Q: The target is nitrogen regulatory protein P-II from Spirochaetia, with this sequence: MNLLIISLLDLDYKEDVLLALQSAGIQTASVWDAQNLNRSLESEFSVFSGFFSGGDPHKDEKLIIFSHIKDKSEAKEFISNLEAGGVPLTKDDILNMYVVPASLVFSQETGLIE

The starting design is a 74-residue minibinder: PLSFEEAKAEFARLLVEAERKWGGNPTRDAAEAMSIIAESLKRADEVKGDPRMHERHMRHARLDLLWLARNLSQ

Co-folded model of the target and the binder:
Amino acid sequence: MNLLIISLLDLDYKEDVLLALQSAGIQTASVWDAQNLNRSLESEFSVFSGFFSGGDPHKDEKLIIFSHIKDKSEAKEFISNLEAGGVPLTKDDILNMYVVPASLVFSQETGLIE
Amino acid sequence: PLSFEEAKAEFARLLVEAERKWGGNPTRDAAEAMSIIAESLKRADEVKGDPRMHERHMRHARLDLLWLARNLSQ
């Protein structure tokens, strides 16, 4: 049993990410609103951001997505689905993904699992 | 990734498979996916002069096509 963690940095791809999770059979995702500290610091130091176009009101926002998955193959399929869908993961700073082994899991669906 | 014409062809192929498997009685989620694919491809064509919006609709269509294909293979 593993924990899937996604740090979604570009919210233009939120729907794409949710669909790719579903396409990989990953249905138990929780979503947290967060701020991208590096983008926030860059925005605070950019004196010309309002001059050129006004700031993107969402550029400091990110989402943290958590789900449990059976093994790494589901996470690999998620990435493959995004690429097949045309999400330019390697060209743009869209998301980071982590798979972490879980030594103990409880849910209503499965009960307690070691 | 699939082009617009390739996505239309894949959708047509999956619709034939869906009719064969479910005989006009798809699950609610499968029926919704087919409706979304059709709408996303329609929107992509309508905004083909706007590459950003065209590609956004194409990504949506491609991802729902992958979901539908997975559901048909189950």
């Amino acid at each position: 049993m593993n924990l899937l963690i996604i740090s979604l940095l570009d919210l233009d791809y939120k729907e794409d990410v949710l669909l790719a999770l579903q396409s990989a059979g990953i249905q138990t995702a929780s979503v947290w609103d967060a701020q991208n500290l590096n983008r926030s610091l860059e925005s605070e130091f950019s004196v010309f951001s309002g001059f050129f176009s006004g700031g993107d009101p969402h550029k400091d926002e990110k989402l943290i997505i958590f789900s449990h998955i059976k093994d790494k193959s589901e996470a690999k399929e998620f990435i493959s689905n995004l690429e097949a869908g045309g999400v330019p993961l390697t060209k743009d700073d869209i998301l980071n993904m982590y798979v972490v082994p879980a030594s103990l899991v409880f849910s209503q669906e499965t009960g307690l699992i070691e | 990734p699939l082009s617009f014409e390739e996505a239309k062809a894949e959708f047509a192929r999956l619709l034939v498979e869906a009719e064969r498997k479910w005989g006009g009685n798809p699950t609610r989620d499968a029926a919704e996916a087919m409706s979304i694919i059709a709408e996303s491809l329609k929107r992509a064509d309508e905004v083909k002069g706007d590459p950003r919006m065209h590609e956004r609709h194409m990504r949506h269509a491609r991802l729902d096509l992958l979901w539908l294909a997975r559901n048909l293979s189950q």

How does it sit on the target?

A: Every structure here is generated by a model, and effects on binding are predicted from those structures, not measured. The binder mainly uses its third helix, which lies against two helical stretches of the target, around D16 to A24 and N81 to G85, and the loops beside them. That helix presents R52, R59, H60, R62, L63, L66, W67 and R70. Outside it, the binder's P1 rests against target G86.

Q: What happens in a trial of the binder mutation L63->R?

A: L63 lies among target D16, L19, A20, N81 and G85, with a backbone hydrogen bond to S23. Arginine comes out far behind the starting design in the prediction. The model cannot place the variant reliably, probably because a long, charged side chain fits poorly in this snug, partly nonpolar site.

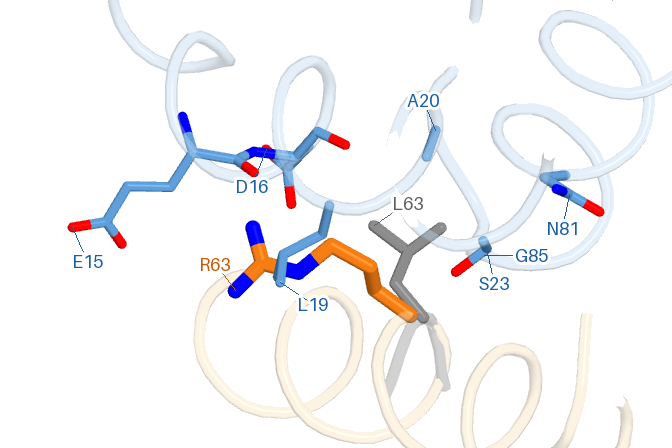
L63->R is overlaid on the starting pose near target D16, L19, A20, N81 and G85, with the old side chain gray, the new one orange and target residues blue. Each close-up shows one of several predicted models, with close polar atoms joined by dashes; the description keeps to bonds found in a majority of the models.

Q: And R62->F?

A: Binder R62 rests on target G85 and hydrogen bonds to its backbone. The mutation is predicted to be very harmful, and no dependable binding arrangement emerges. A phenyl ring cannot donate that hydrogen bond, which may explain the loss.

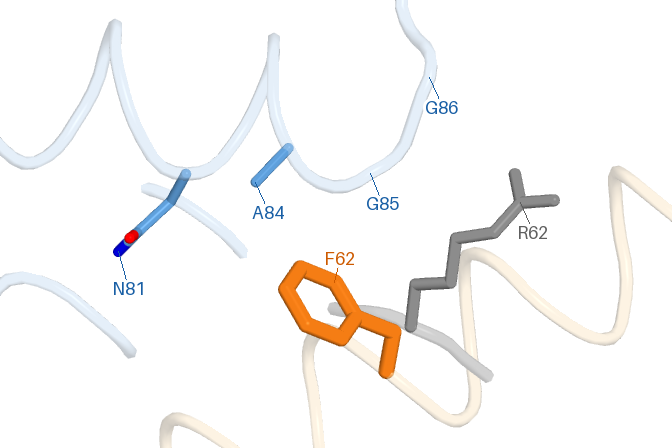
R62->F is shown beside target N81, A84, G85 and G86.

Q: What does R59->L do?

A: Binder R59 forms a salt bridge with target D16 and also lies against Y13, G86 and V87. Leucine falls far behind in the prediction, leaving the binder's position uncertain. It likely lacks the reach and charge to serve both the acid and the loops.

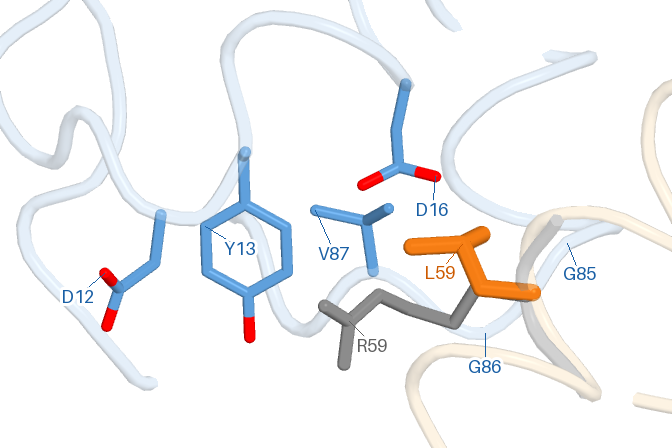
R59->L appears with target Y13, D16, G86 and V87.

Q: How about R52->K?

A: Binder R52 makes a salt bridge to target D12. The swap is predicted to be harmless, but offers no gain and is not kept. Lysine holds no lasting contact with the target, which suggests that this bridge contributes little.

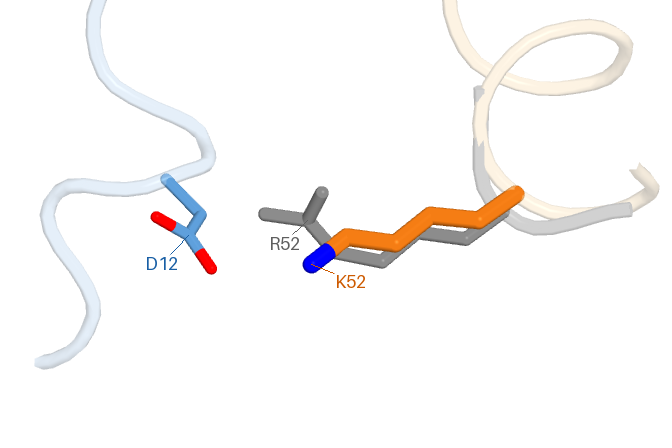
R52->K is drawn with target D12.

Q: What about W67->R?

A: Binder W67 lies over target Q22 and S23. Arginine comes out about level in the prediction, so tryptophan stays. The new side chain covers the same residues, so an aromatic ring seems optional. Elsewhere, binder R56 gains a hydrogen bond to the backbone of target D12, and binder H60 meets target E15.

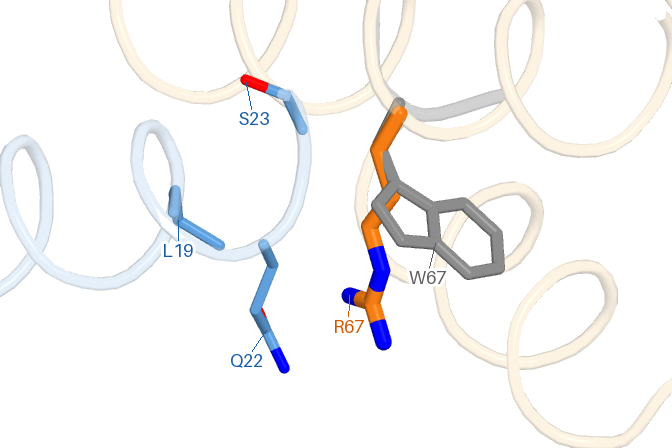
W67->R is shown near target L19, Q22 and S23.

Q: How does R70->E fare?

A: Binder R70 hydrogen bonds to the backbone of target S23, touches A24 and pairs with E77 in a salt bridge. Glutamate is predicted to be harmful. It loses these contacts without finding steady replacements, and its negative charge may be unwelcome near target E77.

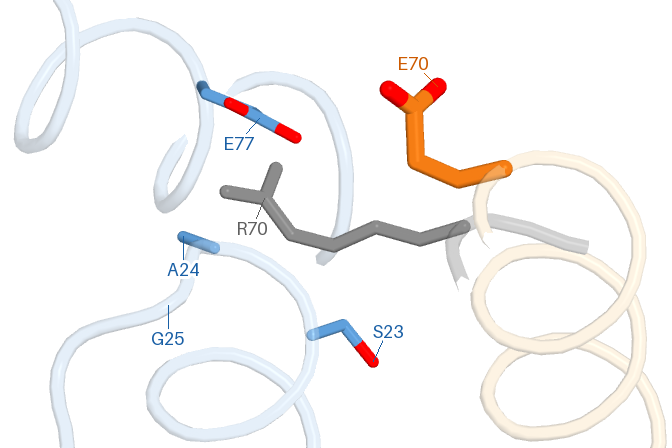
R70->E appears beside target S23, A24, G25 and E77.

Q: What follows from R56->H?

A: Binder R56 only grazes target D12. Histidine comes out behind in the prediction, and just brushes target E15 instead. Such faint contacts explain little, though losing a positive charge near two target acids could matter.

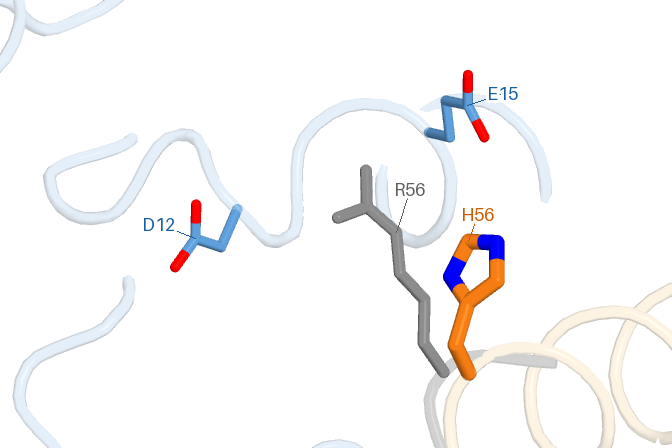
R56->H is drawn with target D12 and E15.

Q: And R59->T?

A: This removes the arginine spanning target D16 and the neighboring loops. It is predicted to be very harmful, with no trustworthy placement of the binder. Threonine is polar, but presumably too short to span the site, and it has no charge to offer target D16.

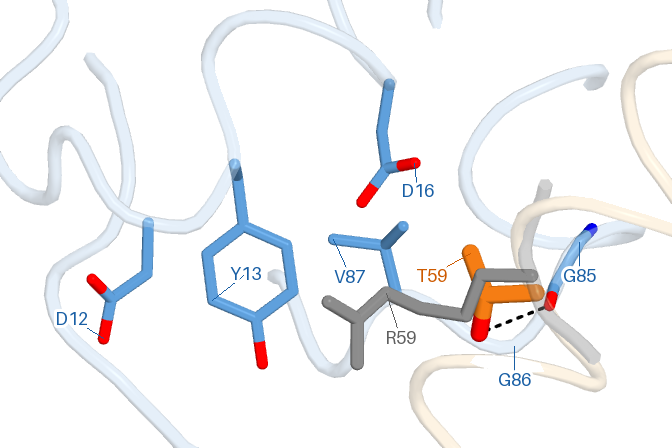
R59->T is shown among target Y13, D16, G86 and V87.

Q: What does the prediction say about R62->V?

A: Valine replaces the arginine bonded to the backbone of target G85, and comes out far behind. The model settles on no convincing complex. With both a large and a small nonpolar residue faring badly, a long hydrogen bond donor looks important.

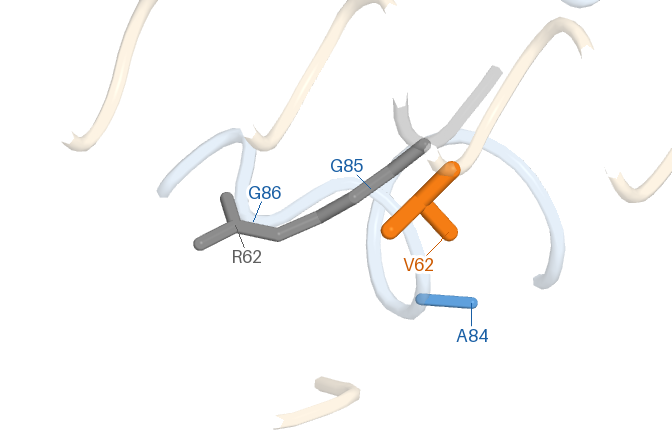
R62->V appears next to target A84, G85 and G86.

Q: What happens with L63->W?

A: The leucine sits between the target's two helical stretches, against A20 and G85 among others. Tryptophan is predicted to be very harmful, and the binder cannot be positioned with confidence. The side chain remains hydrophobic, so bulk is the likely problem.

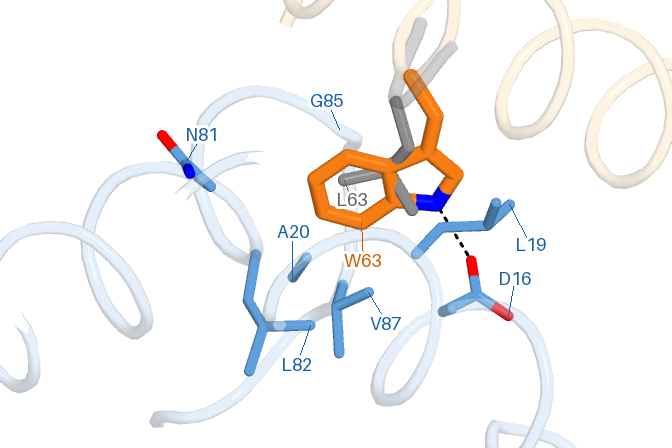
L63->W is drawn among target L19, A20, N81, L82 and G85.

Q: And L63->D?

A: The same leucine also touches target D16 and L19. In the prediction, aspartate lands far behind, again without a reliable complex. It would probably bury a negative charge beside target D16 while giving up nonpolar contact.

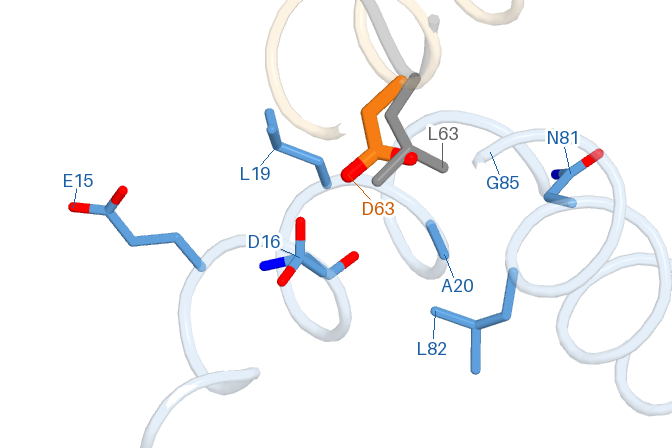
L63->D is overlaid on the starting pose near target D16, L19, A20, N81 and G85.

Q: How does R59->H do?

A: Histidine takes the place of the arginine that pairs with target D16 and leans on Y13, G86 and V87. It is predicted to be very harmful, and no clear binding mode emerges. Being shorter and mostly neutral, it probably cannot reproduce the salt bridge. The working design is still the starting sequence.

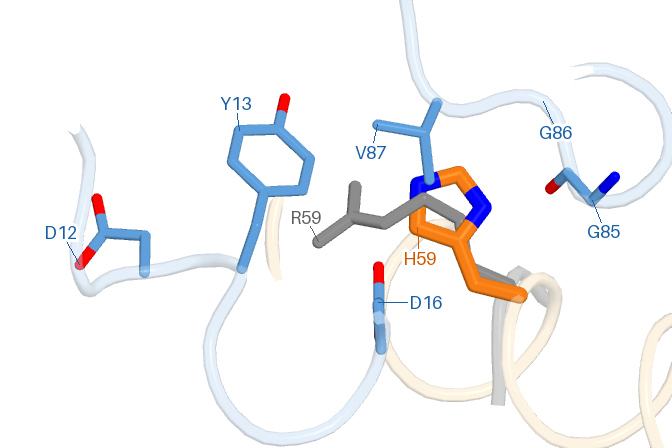
R59->H is shown with target Y13, D16, G86 and V87.

Q: What about R70->Y?

A: Here the arginine contacts target S23, A24 and E77. Tyrosine comes out ahead in the prediction and enters the working design. It lies against target G25, while binder R56 gains a hydrogen bond to the backbone of target D12 and binder H60 touches target E15. Those two additions also accompany W67->R without benefit, so the likelier cause is the ring fitting over the glycine. The salt bridge to target E77 appears dispensable.

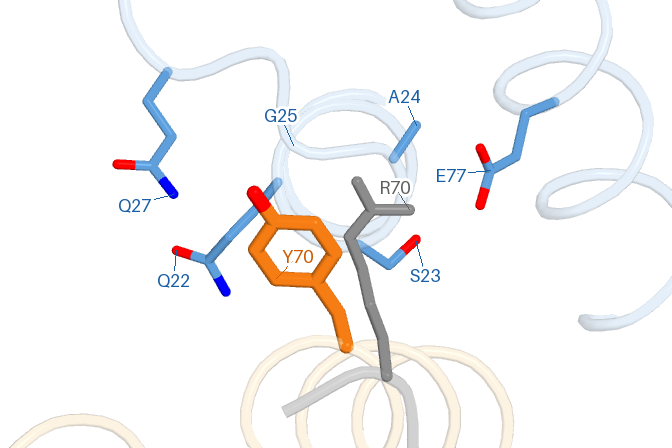
R70->Y appears beside target S23, A24, G25 and E77.

Q: On that working design, what does H60->K do?

A: Binder H60 now rests against target E15 and L19. Lysine is predicted to be very harmful and is dropped. It only skims target L19, binder R56 loses its bond to the backbone of target D12, and binder L63 loses contact with target A20. The compact histidine ring may help seat the helix in a way that flexible lysine cannot.

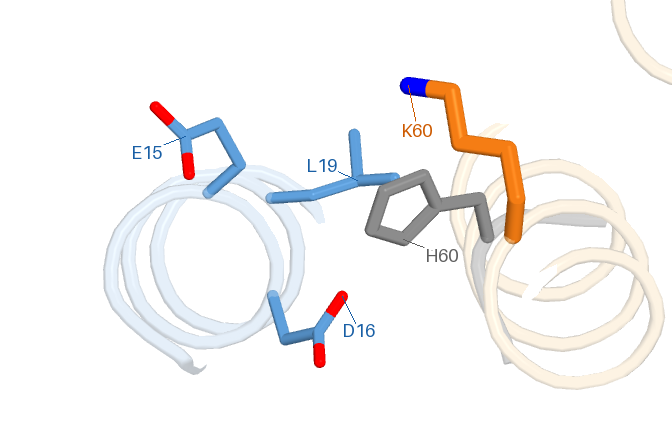
H60->K is drawn with target E15, D16 and L19.

Q: And D64->A?

A: Binder D64 makes only glancing contact with target L19. Alanine comes out far ahead in the prediction and joins Y70 in the working design. It has no steady target contact itself, but binder H60 now touches and hydrogen bonds to target D16, and binder W67 reaches target L19. Removing a charge beside that leucine, on an acidic target face, may let the neighbors settle closer. Alanine also tends to stabilize helices.

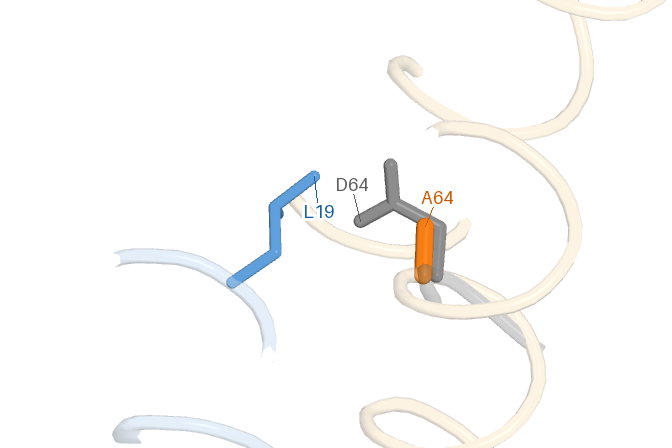
D64->A is shown near target L19.

Q: With Y70 and A64 in the binder, how does R59->H fare?

A: Binder R59 still pairs with target D16 and lies against Y13, G86 and V87. Histidine comes out far behind the working design in the prediction, so arginine stays. This time there is a defined complex, in which histidine hydrogen bonds to target D16 and the G86 backbone and touches G86 and V87. Binder R56 shifts its salt bridge from target E15 to D16 and meets Y13, while binder L63 picks up target N81. These contacts apparently cannot replace arginine's charge and reach.

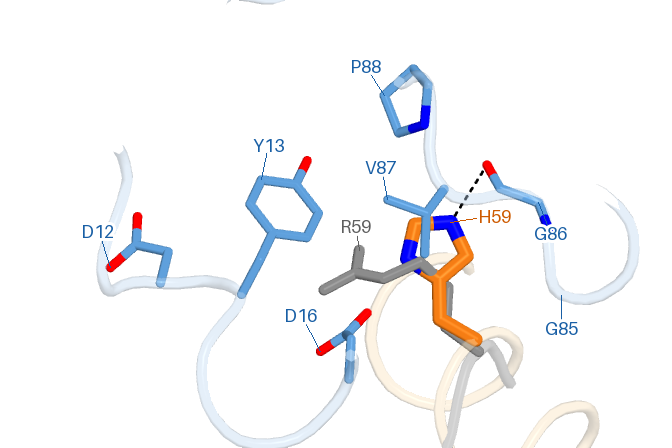
R59->H appears with target Y13, D16, G86, V87 and P88.

Q: Which design is best overall?

A: The one carrying D64->A/R70->Y, which comes out far ahead of the start in the prediction and has a confidently modelled interface. Its sequence is: PLSFEEAKAEFARLLVEAERKWGGNPTRDAAEAMSIIAESLKRADEVKGDPRMHERHMRHARLALLWLAYNLSQ

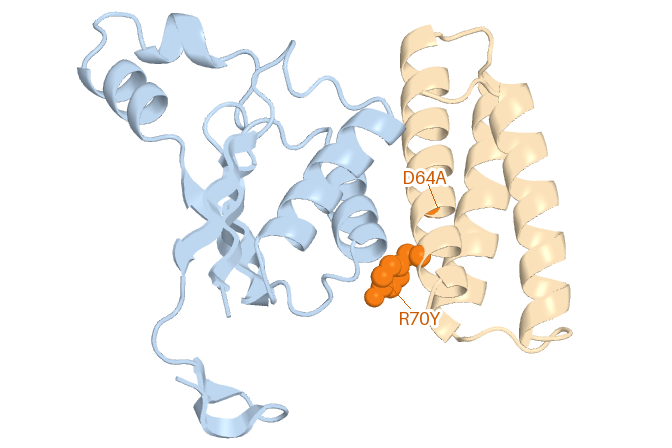
The whole complex shows the target in pale blue and the binder in pale orange, with the side chains from D64->A/R70->Y as orange spheres.

Q: What does this target want from a binder?

A: The predictions favor a helix with four central residues. R59 supplies charge and length for target D16 and the adjacent loops, and H60 sets a compact polar ring against target E15, D16 and L19. R62 donates a hydrogen bond to the backbone of target G85, and L63 fits a medium-sized nonpolar side chain between target A20 and G85.

Around them, the predictions favor small, neutral alanine at binder position 64, tyrosine at 70 against target S23 and G25, and arginine at 56 near target D12 and E15. The binder tolerates lysine at 52 and arginine at 67. Its P1 and L66 also touch the target, but no trial tests them.

The changes they disfavor in the binder are shorter, uncharged replacements for R56, R59 or R62, lysine at 60, charge or extra bulk at 63, and acidic side chains at 64 or 70.